# A helical minibinder against a Russulaceae DUF985 domain-containing protein

The binder covers a surface of this fungal DUF985 domain-containing protein made of helices, a short stretch of strand and loops near both ends of the chain. Tryptophan and proline rings lie there among polar and charged side chains. All structures and binding effects described here are computed estimates, and none has been tested in the laboratory.

Target sequence: MTATTTDELSFPRYVYKILSEEPPNPLSYNLPLTPLDKQDGFIHLSCGWRVPQTAALYFGSYTTIWLLRIDTSVAQAEDAHFKWGDPGCIHMYSHDETRWARMGDGVVVAVRKVEKGAEEEWGRLLNLVVEEGWLVGG

Starting binder, 81 residues: MREEREERQREYEREFVRLAVEVNRILFELLSDPGLSPEEKKEIRAEFLALDWELFRAYQRAMRNGGDPAVLREVVRRWLN

Folding the sequences together gives this model.
């Protein structure tokens, strides 16, 4: 009998969206889709431990970003399902192919604005946010 | 029994986070080296991504099977040697 654990990964309870534009405060029920999400047909998310690398690769031109913590159990209770993309990257879909999974107040359970100096790197700075536990690693 | 199980889960999570942070620290130090070409940095990123994934898989296996959290340290040790 083979072990089932190597082929069936569980999705973390908390996953993250990185925004380059300030979300509404207070959060709206529906947040706008990013251009990349619209292009690809799903919402791009990251595990907490992946966020430093993702921000370093793609958000270097921004000195301010916003991290949205998404509760996957709340999202799934509404209609979302998840697929793994690249390692540490998660794609969120609605089970209804004609709709988007909802990302907004309630599904997003926390927002953290993060700023860096022009000469700082996101990777090192956000690695500290993983270490402190706000970016939940598991 | 519920308290003991929850404490063990927190122990696995702490060890995973500690190791993931350490792996990221090493990666970002390498990526800051001006002596490395963009091609070399791309290769290093790919290697560390594979390590992160193996570590995450090992973490989930340990959480499910109840093994010693120290097995996660062995994943990183073997990779870096």
């Amino acid at each position: 009998m083979t072990a089932t654990t190597t082929d069936e990964l569980s999705f973390p309870r908390y996953v993250y969206k990185i925004l380059s534009e300030e979300p509404p405060n207070p959060l709206s029920y529906n947040l706008p889709l990013t251009p990349l999400d619209k292009q690809d047909g799903f919402i791009h998310l990251s595990c907490g431990w992946r966020v430093p690398q993702t921000a370093a690769l793609y958000f270097g031109s921004y000195t301010t970003i916003w991290l949205l913590r998404i509760d996957t159990s709340v999202a799934q209770a509404e209609d979302a399902h998840f697929k793994w993309g690249d390692p540490g990257c998660i794609h969120m879909y609605s089970h209804d192919e004609t709709r988007w999974a909802r990302m907004g107040d309630g599904v997003v359970v926390a927002v953290r604005k993060v700023e860096k100096g022009a000469e700082e790197e996101w990777g090192r700075l956000l690695n500290l946010v993983v270490e402190e536990g706000w970016l939940v690693g598991g | 029994m519920r308290e003991e199980r929850e404490e063990r889960q927190r122990e696995y999570e702490r060890e995973f986070v500690r190791l993931a942070v350490e792996v990221n620290r090493i990666l970002f130090e390498l990526l800051s080296d001006p002596g490395l070409s963009p091609e070399e940095k791309k290769e290093i990123r790919a290697e560390f991504l594979a390590l992160d994934w193996e570590l995450f898989r090992a973490y989930q296996r340990a959480m499910r099977n109840g093994g010693d959290p120290a097995v996660l340290r062995e994943v990183v040790r073997r990779w870096l040697n």

The binder's first helix runs past target Trp49, Gln53, Arg124 and Asn127, while its second faces target Trp49, Trp84 and Pro87. Each mutant is made from, and compared with, the template, meaning the best design so far. All mutations are in the binder.

## 1. Asn24Gln

Asn24Gln makes predicted binding much weaker. Asn24, in the first helix, hydrogen-bonds to target Gln53, Asn127 and the Trp49 backbone. Glutamine keeps the latter bonds but loses Gln53 and the close fit against Asn127, suggesting that an extra methylene carries the amide too far.

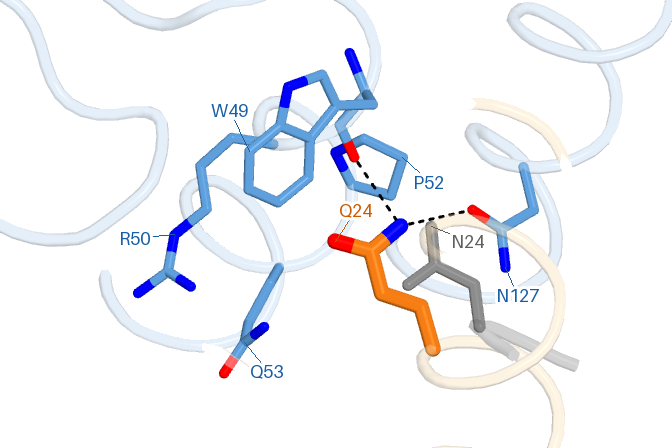
Asn24Gln with target Trp49, Gln53 and Asn127; the old side chain is gray, the new one orange and target residues blue. Dashes in these pictures mark polar contacts in a single prediction; the text follows the consensus of the predictions, so the two can differ.

## 2. Met1Ser

With Met1Ser, predicted binding is reduced. Neither residue at the binder's N-terminus makes steady target contact. The pose shifts, and binder Leu49 leaves target Arg50 and Pro87, but no local contact explains why.

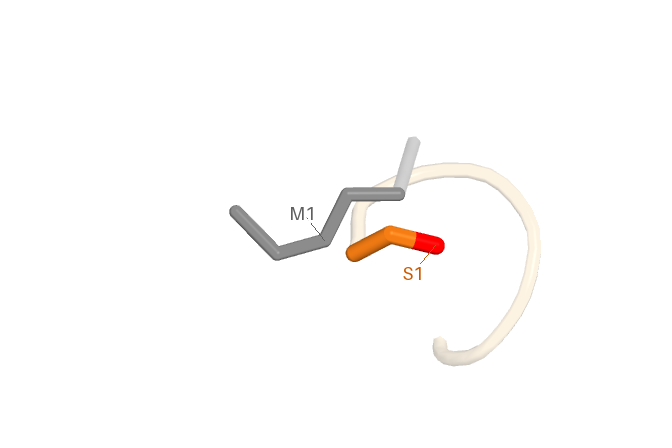
Met1Ser, with the old binder overlaid on the new pose and no target residue close enough to draw.

## 3. Phe16Leu, Ser32Met, Leu49Glu and Tyr59Phe

Together, Phe16Leu, Ser32Met, Leu49Glu and Tyr59Phe weaken predicted binding. The pose moves, and Leu16 and Phe59 no longer reach the target's C-terminal glycines. Met32 trades a hydrogen bond to target Arg124 for packing, and Glu49 loses leucine's contacts with target Arg50 and Pro87. Any of these losses could contribute.

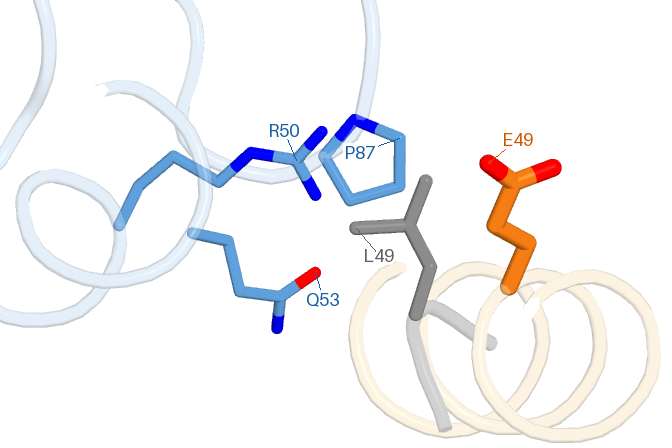
Leu49Glu near target Arg50, Gln53 and Pro87.

## 4. Ala20Phe and Val21Asn

Predicted binding is far weaker with Ala20Phe and Val21Asn, and the model finds no reliable placement for the binder. Ala20 only grazes target Trp49, while Val21 rests against target Val130 and Glu131. A rigid ring may crowd the first site, or a polar amide may suit the second poorly.

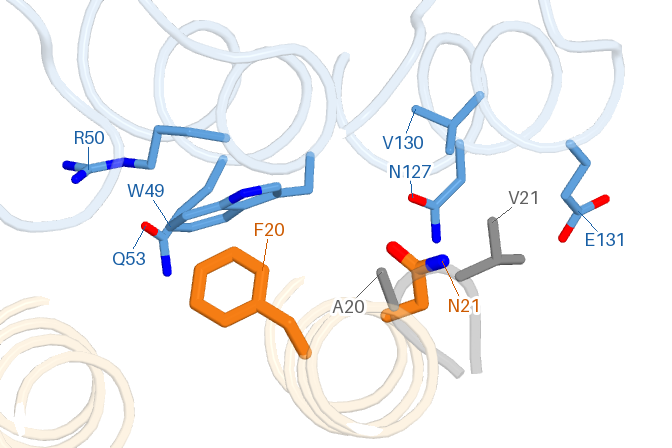
Ala20Phe and Val21Asn near target Trp49, Asn127, Val130 and Glu131.

## 5. Met1Ser, Val17Thr, Ser32Ala and Met63Gln

Combining Met1Ser, Val17Thr, Ser32Ala and Met63Gln greatly reduces predicted binding. Thr17, like valine, only brushes target Val130 and Gly137. Ala32 lacks the hydroxyl that bonded to target Arg124, while Gln63 gains contact with target Ser10. Met1Ser is unfavorable alone, so the lost bond need not be the whole cause.

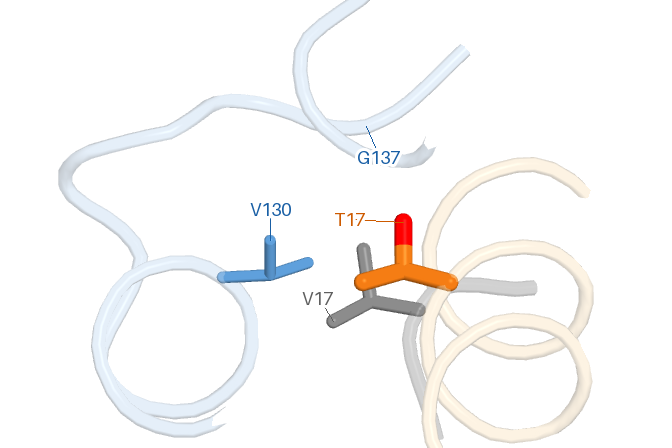
Val17Thr beside target Val130 and Gly137.

## 6. Asn65Gly

Asn65Gly leaves predicted binding much weaker. This position in the second helix has no steady target contact before or after, yet the pose shifts. Glycine's flexibility may loosen the helix, though the contacts offer no direct explanation.

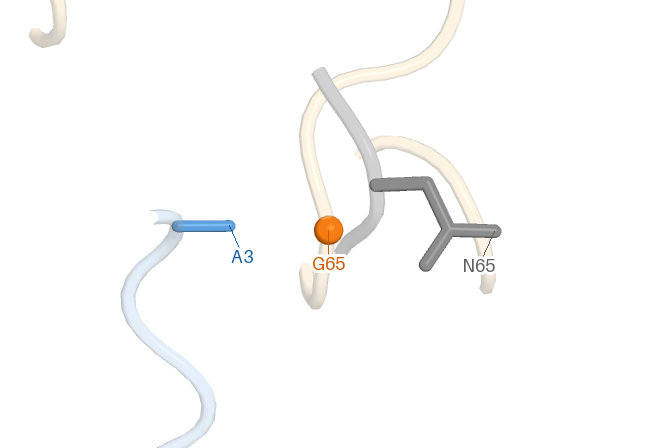
Asn65Gly near target Ala3, with the old binder overlaid on the new pose.

## 7. Asn24His

Predicted binding drops sharply with Asn24His. The complex cannot be modeled confidently, so the new contacts are unknown. Taken with the glutamine result, this suggests that the polar site among target Trp49, Gln53 and Asn127 needs asparagine's compact shape.

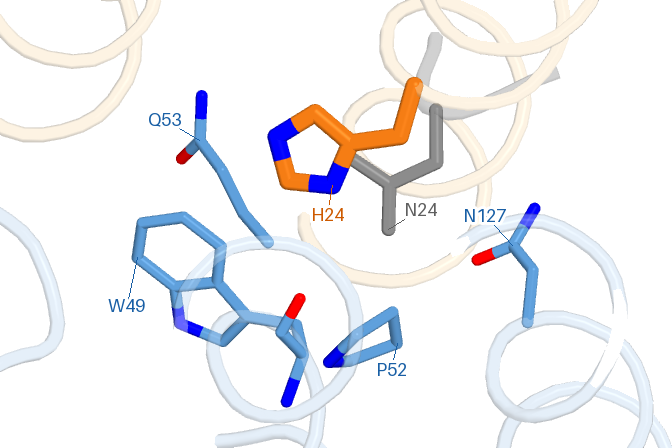
Asn24His among target Trp49, Pro52, Gln53 and Asn127.

## 8. Ala20Met and Met63Gln

Ala20Met with Met63Gln improves predicted binding. Met20 lies against target Trp49, which alanine hardly reached, and Gln63 meets target Ser10. The pose shifts, giving binder Asp52 a salt bridge to target Arg50 but breaking binder Arg25's bridge to Glu131 and Ser32's bond to Arg124. Flexible, nonpolar methionine plausibly suits the indole ring, although neither mutation is tested alone. Both enter the template.

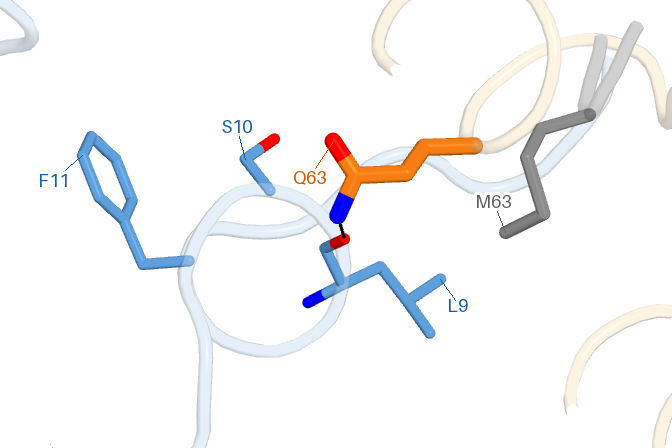
Met63Gln near target Leu9, Ser10 and Phe11, with the old binder overlaid on the new pose.

## 9. Val21Ala, Glu29Leu, Tyr59Arg and Gln60Glu

Predicted binding is reduced by Val21Ala, Glu29Leu, Tyr59Arg and Gln60Glu. Ala21 keeps the backbone hydrogen bond to target Asn127 but cannot reach Val130 or Glu131. Arg59 still bonds to the target Gly138 backbone, without tyrosine's packing. Leu29 remains at the edge of target Arg124, and Glu60 loses a faint contact with target Trp84.

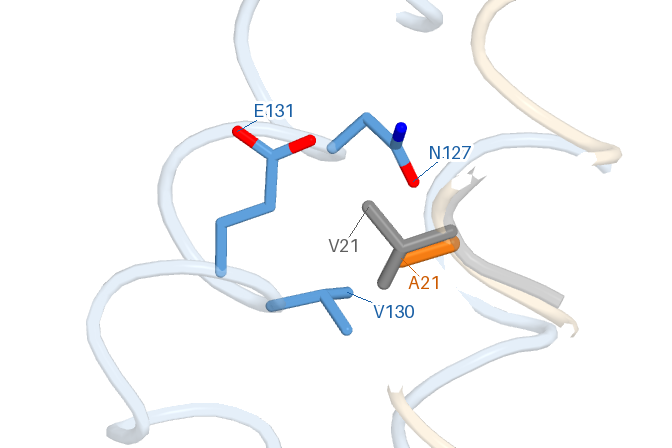
Val21Ala with target Asn127, Val130 and Glu131.

## 10. Val21Ala and Glu29Val

The pair Val21Ala and Glu29Val also gives weaker predicted binding. Ala21 again loses target Val130 and Glu131, and Val29 makes no steady contact. Valine's missing methyl groups at position 21 are a likely cause, but both Ala21 mutants also remove a negative charge near target Arg124.

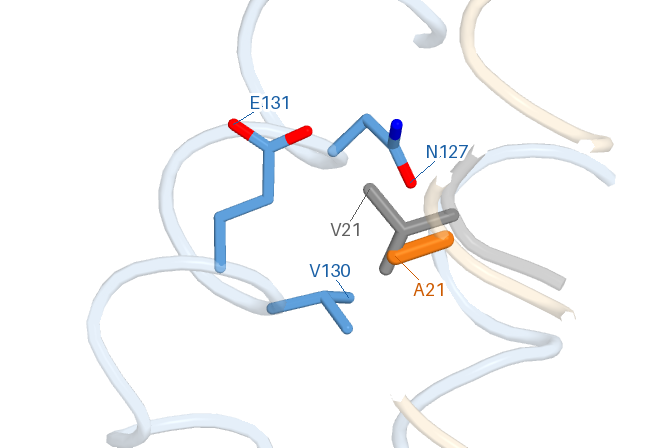
Val21Ala facing target Asn127, Val130 and Glu131.

## 11. Phe16Leu, Val17Arg, Arg45Ile and Gln63Leu

With Phe16Leu, Val17Arg, Arg45Ile and Gln63Leu, predicted binding is weaker. Leu16 still touches target Trp49, Arg17 swaps target Gly137 for packing and a backbone hydrogen bond at Val130, and Ile45 settles against target Leu57. However, Leu63 largely withdraws from target Ser10, and binder Phe56 leaves Trp49. The new contacts apparently do not compensate.

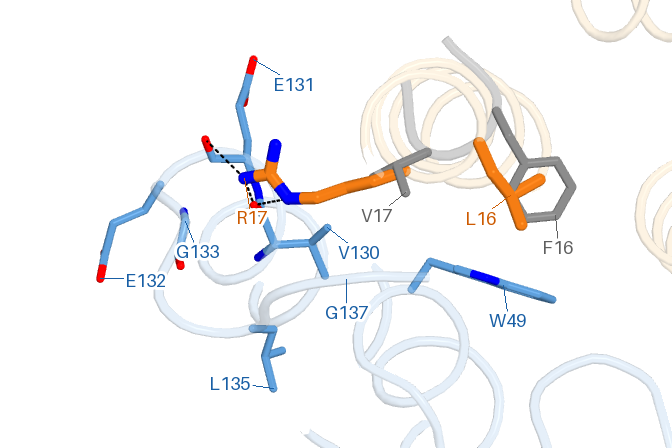
Val17Arg and Phe16Leu near target Trp49, Val130 and Gly137.

## 12. Ala58Leu

Ala58Leu strengthens predicted binding. Neither side chain steadily touches the target, but binder Gln63 now hydrogen-bonds to target Ser10, and binder Arg64 contacts target Glu8. The larger hydrophobic residue may steady the second helix, an indirect effect. Leu58 is carried forward.

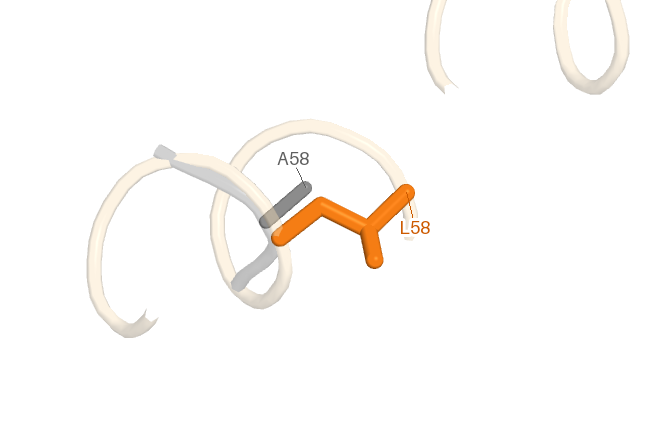
Ala58Leu, with no target residue close enough to draw.

## 13. Phe56Tyr

Phe56Tyr sharply reduces predicted binding. Phe56 nestles among target Trp49, Trp84 and Pro87. Tyrosine gains target Leu9 and a hydrogen bond to the Ser10 backbone but leaves Pro87. In the shifted pose, binder Asp52 loses target Arg50 and Pro87, and binder Gln63 loses its bond to Ser10. Accommodating the longer ring side chain seems to displace the helix.

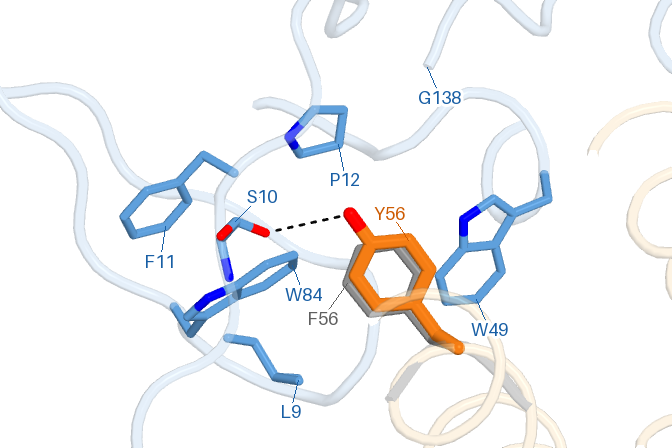
Phe56Tyr with target Leu9, Ser10, Trp49 and Trp84, the old binder overlaid on the new pose.

## 14. Met1Ser, Gln9Ala, Glu29Asp and Gln60His

Predicted binding is improved with Met1Ser, Gln9Ala, Glu29Asp and Gln60His. Asp29 forms a salt bridge with target Arg124, which glutamate only skimmed, and His60 sets its ring against target Trp84. Ser1 and Ala9 make no steady contact. The charge pair and ring packing are plausible sources of the gain, but neither is isolated. All four mutations join the template.

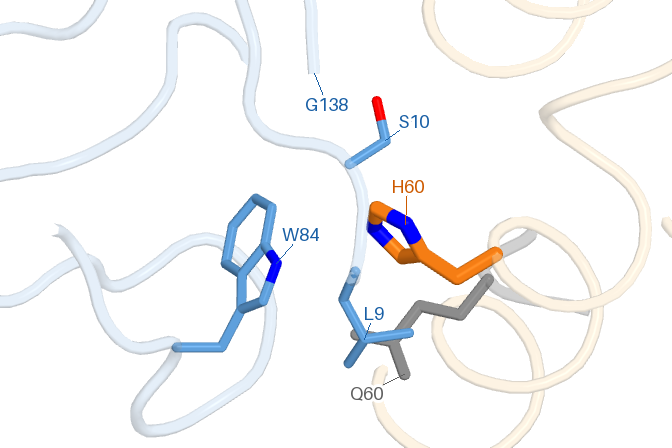
Gln60His near target Leu9, Ser10, Trp84 and Gly138.

## 15. Leu30Ala and Asp52Ala

Leu30Ala plus Asp52Ala makes predicted binding far weaker. Asp52 hydrogen-bonds to target Gln53 and touches Trp49 and Pro87, whereas alanine retains only Trp49. Binder Phe56 also loses Pro87. Position 30 has no steady target contact with either residue.

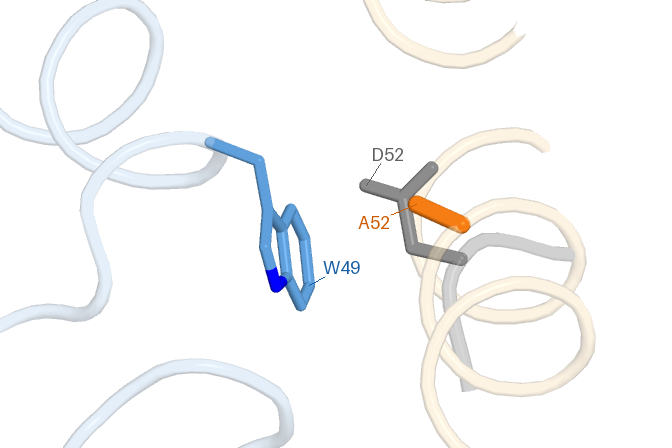
Leu30Ala and Asp52Ala, shown at position 52 beside target Trp49, with the old binder overlaid on the new pose.

## 16. Asp52Ala

On its own, Asp52Ala reduces predicted binding, though less severely. The same contacts with target Gln53 and Pro87 disappear, suggesting that the carboxylate helps anchor the second helix. The larger loss in the double mutant implies that Leu30 matters too, perhaps by supporting the binder's fold.

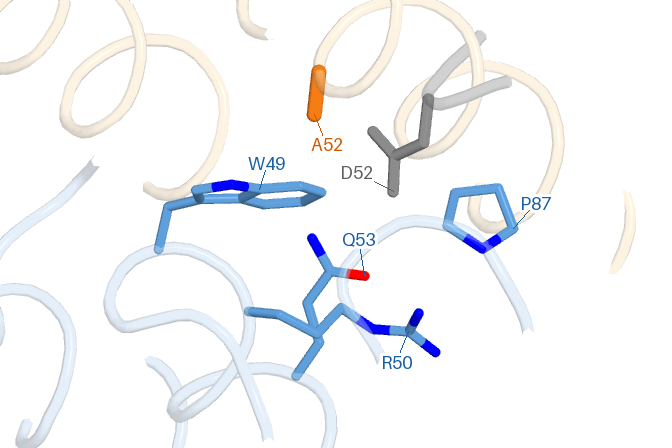
Asp52Ala with target Trp49, Arg50, Gln53 and Pro87.

## 17. Phe56Gln and Arg64Phe

Phe56Gln with Arg64Phe leaves predicted binding essentially unchanged. Gln56 preserves contact with target Trp84 and Pro87 and adds a hydrogen bond to the Gly88 backbone. Phe64 spreads across target Thr6, Glu8, Leu9 and Ser10, where arginine only brushed Glu8. Both may be neutral, or their effects may cancel. Neither is kept.

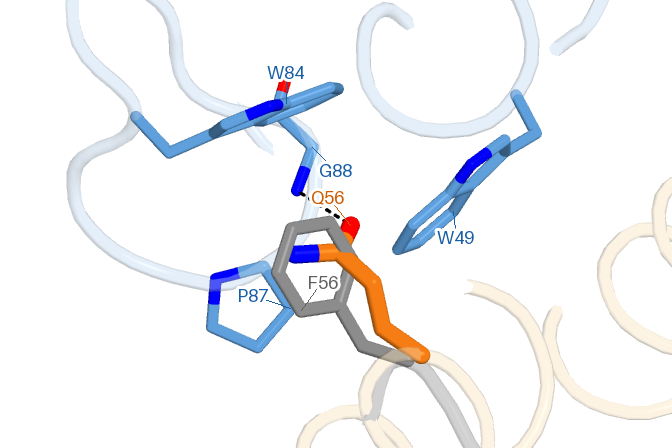
Phe56Gln among target Trp49, Trp84, Pro87 and Gly88.

## What the target wants from a binder

The best design is mutant 14, which carries Met1Ser, Gln9Ala, Ala20Met, Glu29Asp, Ala58Leu, Gln60His and Met63Gln. Its interface is modeled confidently, and its predicted binding is much stronger than that of the starting binder.

Final sequence: SREEREERAREYEREFVRLMVEVNRILFDLLSDPGLSPEEKKEIRAEFLALDWELFRLYHRAQRNGGDPAVLREVVRRWLN

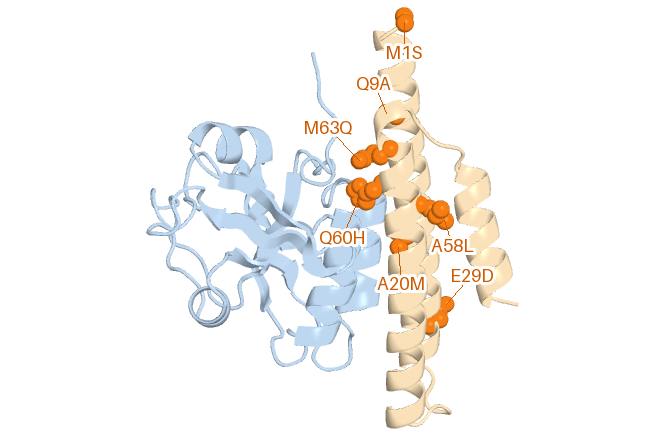
The final complex, with the target pale blue, the binder pale orange and side chains that differ from the start as orange spheres.

On the binder's first helix, the predictions favor a compact amide, Asn24, bonding to target Trp49, Gln53 and Asn127. Nonpolar side chains surround it: Phe16 and Met20 against target Trp49, Val21 against Val130 and Glu131, and the unvaried Phe28 across Pro52, Gln53, Gly123 and Arg124. Polar Asp29 and Ser32 engage target Arg124.

On the second helix, they favor Asp52 beside target Gln53, Trp53 and Phe56 over target Pro87, His60 against Trp84, and Gln63 bonding to Ser10. Leu58, and probably Leu30, help without steadily touching the target. The support for positions 20, 21, 29, 60 and 63 comes only from combined mutations.

The predictions argue against glutamine or histidine at binder position 24, alanine at 52, tyrosine at 56 and glycine at 65. Extra contacts alone do not ensure stronger predicted binding, particularly when they displace existing ones.